The target is an XRE family transcriptional regulator from Monoglobus pectinilyticus, or possibly one domain of it, with this sequence: MIKIYTQFIRERIAKLRTQENISARELGFRLGQSGGYINSIENGNSLPSLRGFLNICEYFQITPHEFFNEDIEYPKILHDIMSGCSDLDKETLDSILVLINKINK

The site of interest is formed by helices and neighbouring loops. The starting design, a 78-residue helical minibinder, reads: MSLRMLPPDEFRRRLKKVASLINIIFPDSTEEDYEEFAELYEKAYRAAKNGEISKEEFARRFGGFLDLIEELEEERNQ

Folding the sequences together gives this model.
Amino acid sequence: MIKIYTQFIRERIAKLRTQENISARELGFRLGQSGGYINSIENGNSLPSLRGFLNICEYFQITPHEFFNEDIEYPKILHDIMSGCSDLDKETLDSILVLINKINK
Amino acid sequence: MSLRMLPPDEFRRRLKKVASLINIIFPDSTEEDYEEFAELYEKAYRAAKNGEISKEEFARRFGGFLDLIEELEEERNQ
């Protein structure tokens, strides 16, 4: 069980940064760490501390829940879509739902 | 499914019970890191109770850690 979590953390970080076209080196610097910080995690040489993990979630604008939910393929994109929809009226939202349903057929 | 909101004292107690297992996942964490996290939880708990944030937003922030704590407690109890 614990090994599944540690491997998931490494793979999820790589997925999240790749989805935003950010190199491991650049992400390390954006987190206020060294350019090797993310590479060391992804290569299996280290794991983030609790503080480091929470900083990564904050960077990607996701919660720890969203981080660990493997059913969410694109958590940042999904979060941004929901935020963009928050001010739309019901008629517009219903139209978006019809479109989504057609695409999924 | 109903939203889960552990009282802050219970959250701290349960977090401490599994801290050694959490430290395998998140190594090099200090006691101050755990306390800072518990304080974030407590602030969000009070905000949800006061209606400043929704119960759904609270679950969005902490549901994954609550699930992790439960899974680690089950592993420890085997």

The target's site combines hydrophobic residues, including Ile2, Tyr5, Ile9, Leu50, Phe53, Leu54, Pro64 and Phe68, with polar ones such as Arg51, Thr63 and His65 and a loop from Ser46 to Ser49. All structures and effects on binding described here are inferred by computation, not observed. Each variant is compared with the template, the best design up to that point, from which it is made.

The first variant is I25V/F26V/E36K/R61L. The starting design cannot be placed reliably on the target, so the contacts of the original residues are unknown. Together the substitutions are predicted to weaken binding. The variant's placement is also uncertain, and no single change can be blamed.

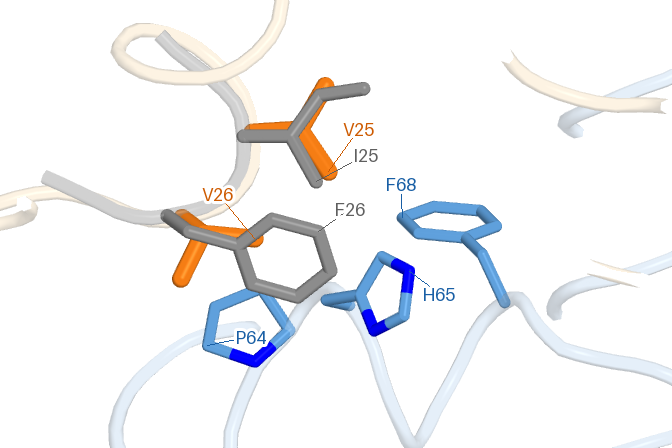
F26V and I25V near target Pro64, His65 and Phe68, with the old binder overlaid on the new pose (old side chains gray, new ones orange, target residues blue). Dashes in these pictures mark polar contacts in a single prediction; a bond that most other predictions lack is treated as absent in the text.

I25T alone alters helix 1, where Ile25 has no established partner. This variant is expected to be a weaker binder. No dependable complex emerges, although the position may prefer a larger nonpolar side chain.

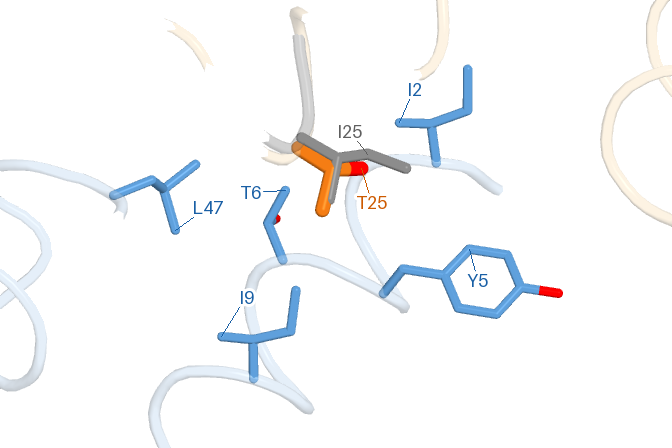
I25T with target Ile2, Tyr5 and Ile9.

L21I/F26Q/E32Y/G64T changes all three helices and the loop after helix 1, again at residues with unknown contacts. Binding is predicted to weaken. The binding mode remains unresolved and offers no explanation.

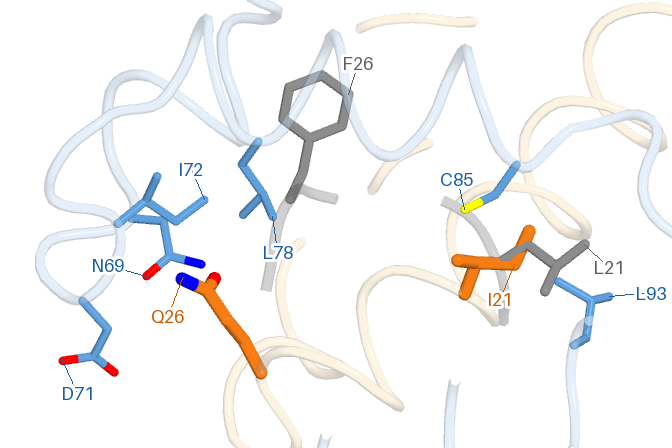
F26Q and L21I near target Asn69, Ile72 and Leu78, with the old binder overlaid on the new pose.

F26Y/D33Y/F65W/L68M replaces residues with undefined partners in the loop and helices 2 and 3. The expected result is a weaker binder. Added aromatic bulk could be hard to accommodate, but there is no trustworthy complex in which to check this.

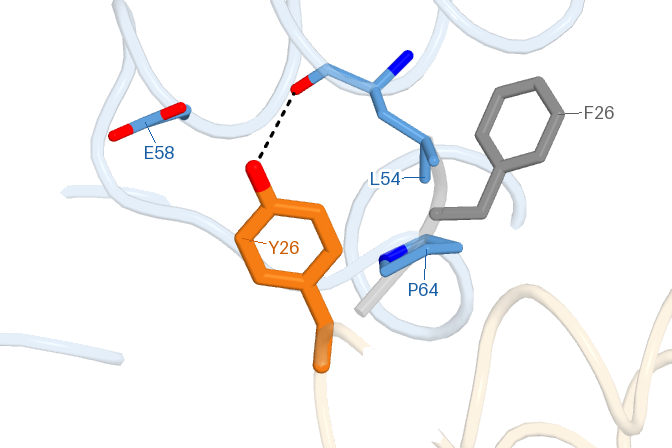
F26Y near target Leu54, Glu58 and Pro64, with the old binder overlaid on the new pose.

F26Y by itself adds a hydroxyl to loop residue Phe26, whose surroundings are still undefined. It is predicted to weaken binding. Placement stays doubtful, but the ring may need a nonpolar environment, where burying a hydroxyl is costly.

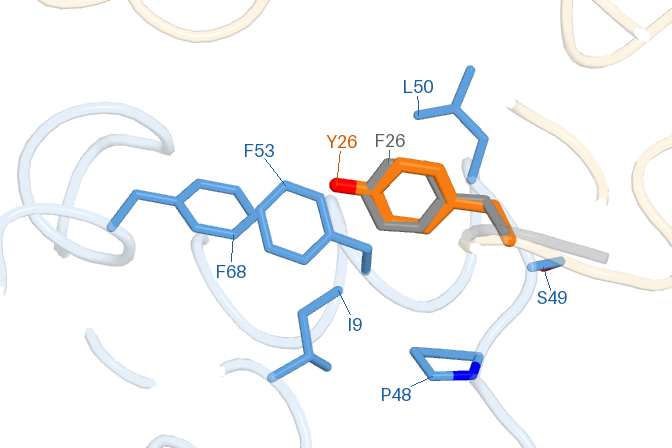
F26Y with target Ile9, Leu50 and Phe53.

I24V trims one carbon from Ile24, a helix 1 residue without assigned contacts. Predicted binding is essentially unchanged, and the starting design remains the template. Though the interface is still unclear, this position seems tolerant of a small loss of volume.

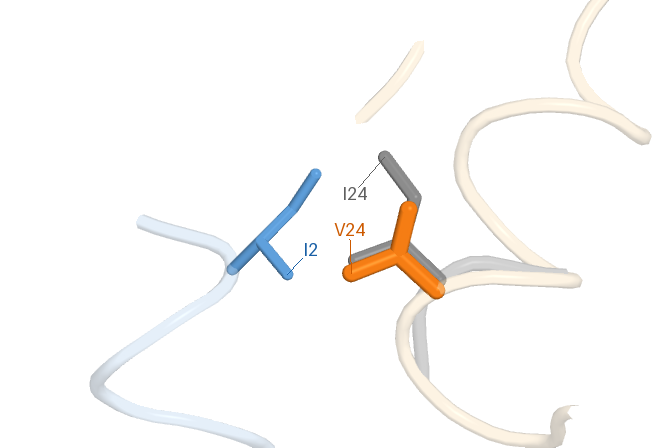
I24V beside target Ile2.

R61T/L68V puts shorter, beta-branched residues at two helix 3 positions whose partners are unknown. The pair is predicted to weaken binding. There are no reliable contacts to explain this, although beta-branched residues are often less comfortable in helices.

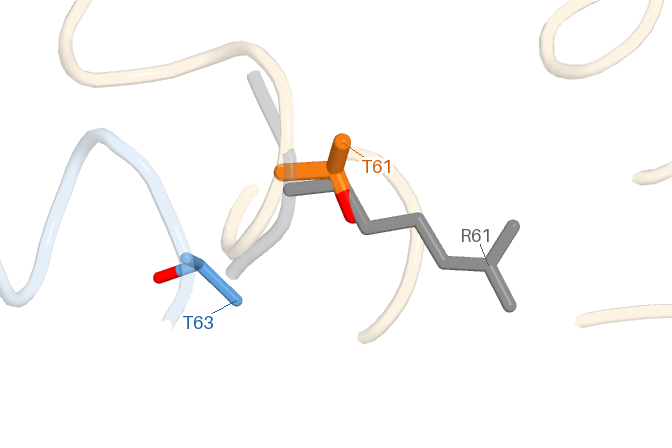
R61T beside target Thr63.

P27Q/R61M/L68I/E71D replaces a loop proline and three helix 3 residues, none with defined contacts. This variant is expected to be a stronger binder and becomes the template. The complex is now modelled with confidence. Binder Gln27 lies against target Leu47 and hydrogen-bonds to its backbone, with further main-chain bonds assigned at target Pro48 and Ser49. Binder Ile68 meets target Tyr5 and Phe68, binder Asp71 touches target Met1 and hydrogen-bonds to Tyr5, and binder Met61 only grazes target Thr63 and Pro64. Replacing proline frees a backbone NH, which may help the loops pair, but the four contributions cannot be separated.

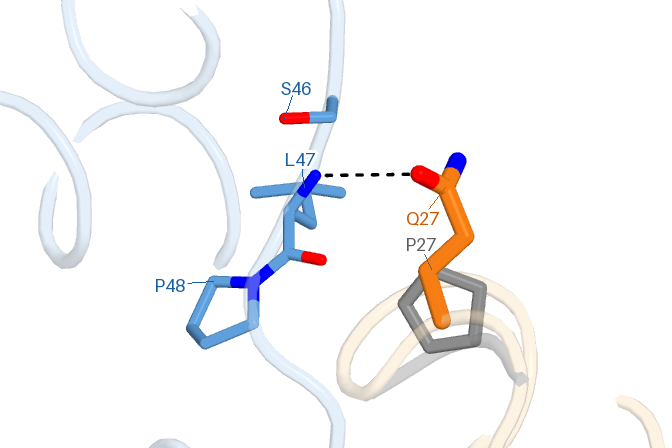
P27Q with target Ser46, Leu47 and Pro48.

D33S/E75D alters Asp33 in helix 2, which forms a salt bridge with target Arg51, and Glu75 in helix 3, which rests on target Met1. The variant is expected to be a much weaker binder. It no longer has a reliable placement. Loss of the charge pair and shorter reach toward target Met1 are both plausible causes.

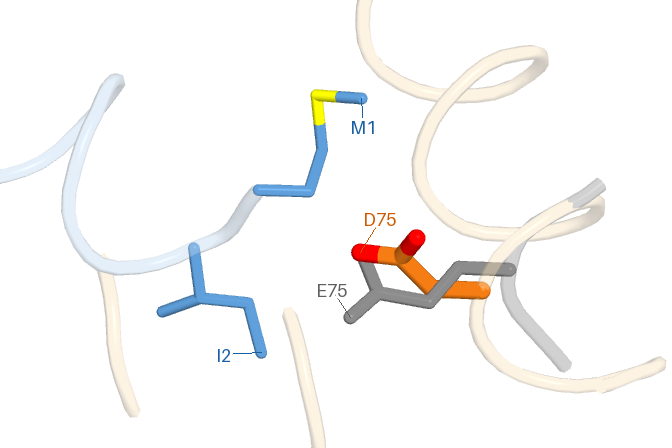
E75D with target Met1 and Ile2.

D71S replaces the helix 3 aspartate that contacts target Met1 and hydrogen-bonds to target Tyr5. Binding is predicted to weaken, and the pose becomes uncertain. Serine, short and uncharged, is probably a poorer partner for the tyrosine hydroxyl than a carboxylate.

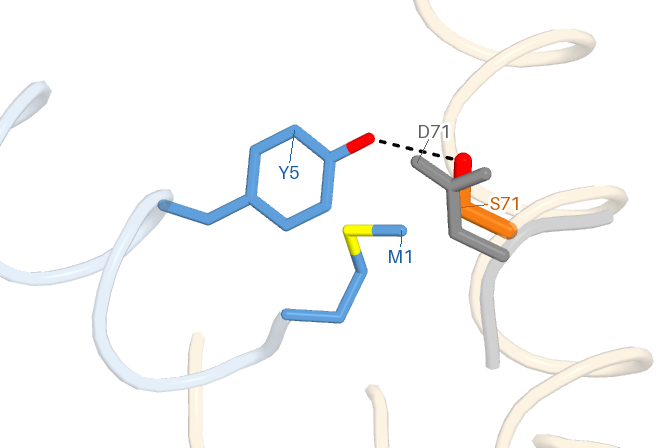
D71S with target Met1 and Tyr5.

L72S changes the neighbouring Leu72, which sits against target Ile2. This substitution is predicted to weaken binding. The complex is again poorly defined, perhaps because a small polar residue cannot cover the target's isoleucine as leucine does.

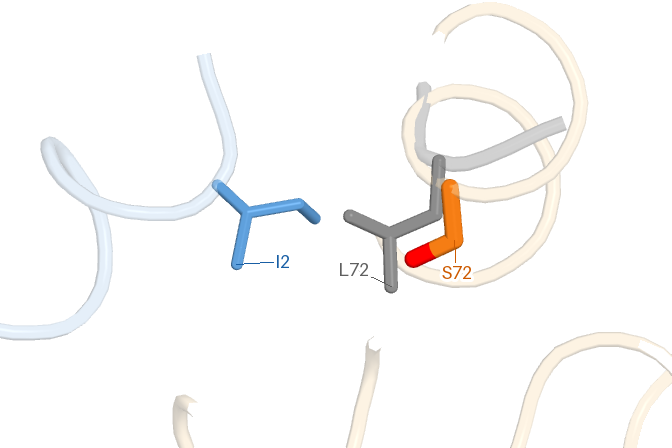
L72S beside target Ile2.

R60Q acts on Arg60 in helix 3, which touches target Thr63 and hydrogen-bonds through its backbone to target Thr63 and His65. It is predicted to strengthen binding greatly and is carried forward. Gln60 hydrogen-bonds to the same residues and now also packs against target His65, while binder Met61 settles onto target Pro64. A shorter, neutral side chain probably lets this part of the helix seat more closely.

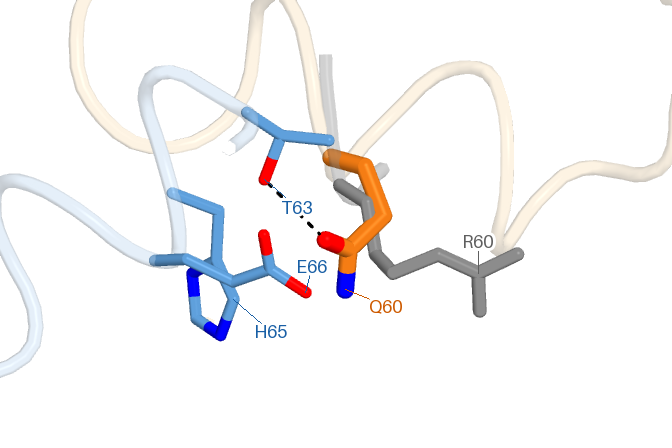
R60Q with target Thr63, His65 and Glu66.

Q27G/D71E removes the side chain of Gln27, which lies along target Ser46 and Leu47, and lengthens Asp71, the partner of target Met1 and Tyr5. A far weaker binder is expected. Glu71 keeps the aspartate's contacts, but Gly27 scarcely reaches the target loop, and binder Phe65 loses contact with target Leu50. The loss of loop pairing is the likelier cause, although Q27G is not tested alone.

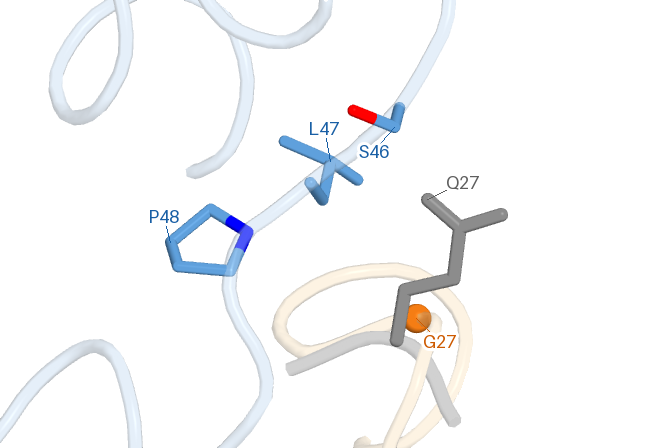
Q27G with target Ser46, Leu47 and Pro48.

I24E/G64P changes Ile24, which touches target Ile2, and Gly64 in helix 3, which has no persistent target contact. The pair is predicted to strengthen binding, and both enter the template. Glu24 still touches target Ile2, while the binder's new Pro64 nestles against target Pro64, His65 and Phe68. Proline usually strains a helix, but here its ring may fill space left by glycine. Its share of the gain is not isolated.

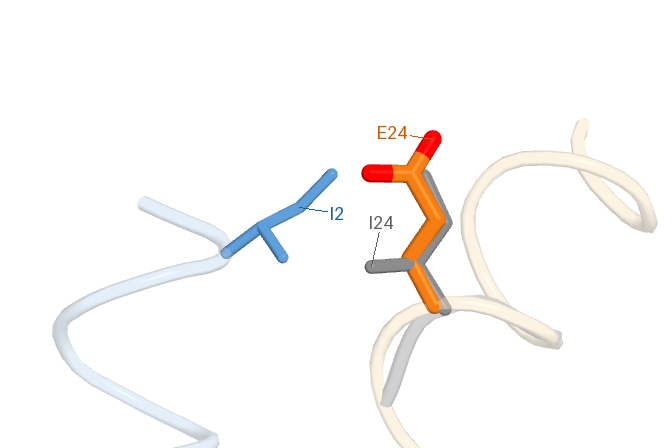
I24E beside target Ile2.

E70L replaces a helix 3 glutamate that makes no lasting contact with the target. Binding is predicted to stay about the same, and the template is retained. Leu70 does not engage the target either, which probably explains the indifference.

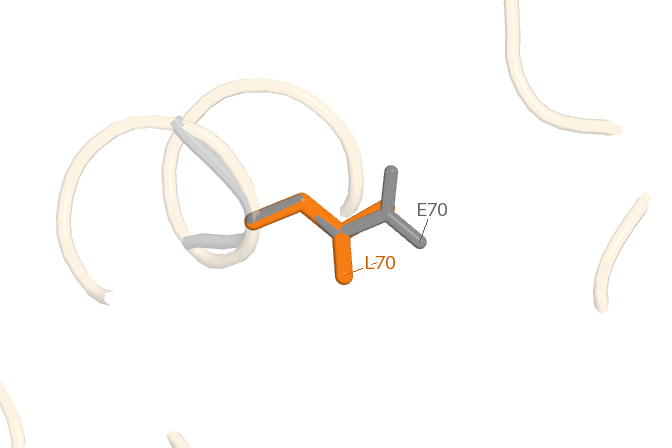
E70L, with no target residue near enough to be drawn.

E24Q/I68F neutralizes Glu24, next to target Ile2, and enlarges Ile68, next to target Tyr5 and Phe68. The result is expected to be a weaker binder. Both positions keep their partners, but binder Gln27 loses target Ser46 and binder Phe65 loses target Leu54. The larger ring may shift the binder, though an effect of the lost charge cannot be excluded.

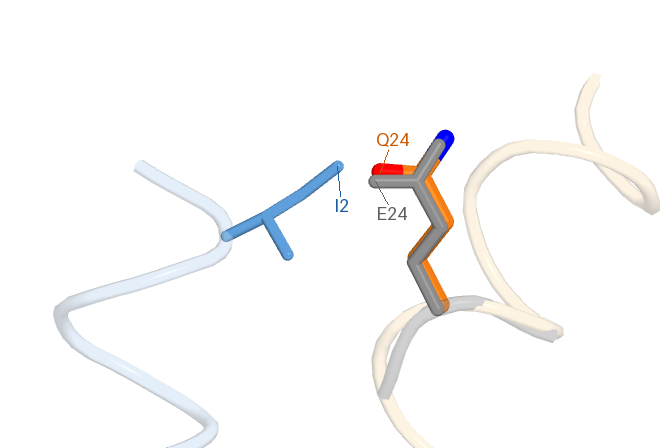
E24Q beside target Ile2.

D33E lengthens the aspartate paired with target Arg51. Little change in binding is predicted, so the template keeps Asp33. Glu33 preserves the salt bridge, packs against that arginine, and hydrogen-bonds to its backbone and to target Ser49. These additions bring no evident benefit, suggesting that charge matters more than length here.

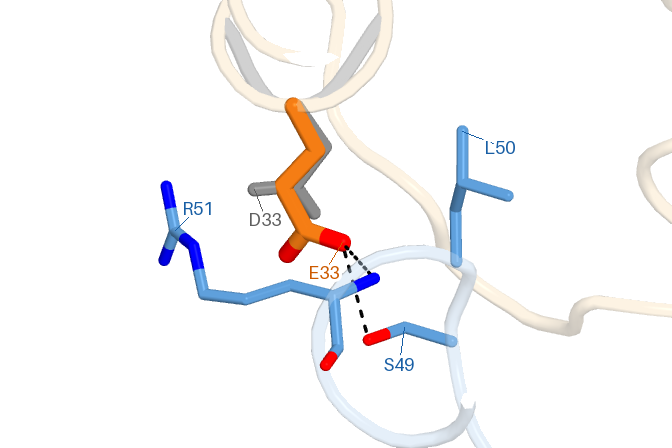
D33E with target Ser49, Leu50 and Arg51.

Y34L/P64L replaces Tyr34 in helix 2, which covers target Leu50, and the binder proline that meets target Pro64, His65 and Phe68. The combination is predicted to weaken binding. Leu34 only brushes target Leu50, Leu64 misses target His65, and binder Ile68 loses target Phe68. Either leucine may be the wrong shape for its space despite being hydrophobic.

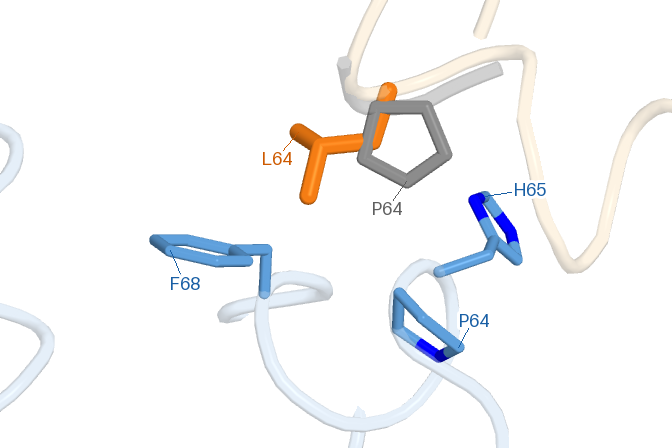
P64L with target Pro64, His65 and Phe68.

The best design overall carries I24E/P27Q/R60Q/R61M/G64P/L68I/E71D. It has a confidently modelled interface and is expected to be a far stronger binder than the starting design. Its sequence is: MSLRMLPPDEFRRRLKKVASLINEIFQDSTEEDYEEFAELYEKAYRAAKNGEISKEEFAQMFGPFLDIIEDLEEERNQ

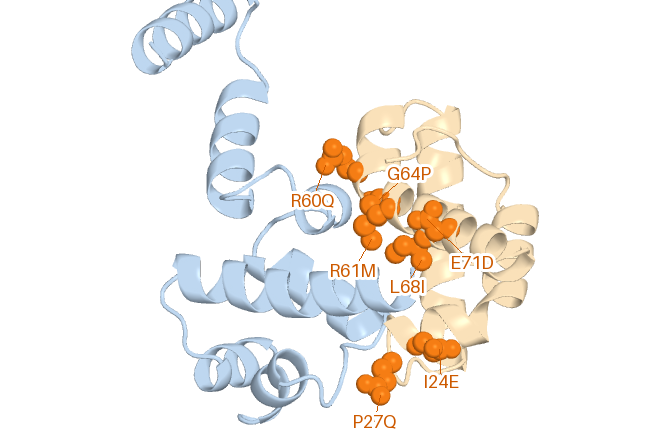
The final complex, with the target pale blue, the binder pale orange and the substituted side chains as orange spheres.

For this target, the predictions favor a closely fitted nonpolar centre. Binder Phe26 and Phe65 both meet target Leu50 and Phe53, supported by binder Tyr34 and Phe37 on the same leucine. Binder Met61, Pro64 and Ile68 cover the surface around target Pro64 and Phe68, while binder Leu21, Ile25 and Leu72 surround target Ile2.

Around this centre, the predictions favor glutamine at binder position 27 to pair with the target loop, glutamine rather than arginine at 60 beside target Thr63 and His65, and carboxylates at 33 and 36 for target Arg51 and at 71 for target Tyr5. Several of these preferences rest on modelled contacts or combined substitutions alone. Single substitutions argue against small polar residues at binder positions 25 and 72, a ring hydroxyl at 26 and serine at 71. Less directly, the predictions also disfavor glycine at 27, loss of the charge at 33, and bulkier side chains at 64 and 68.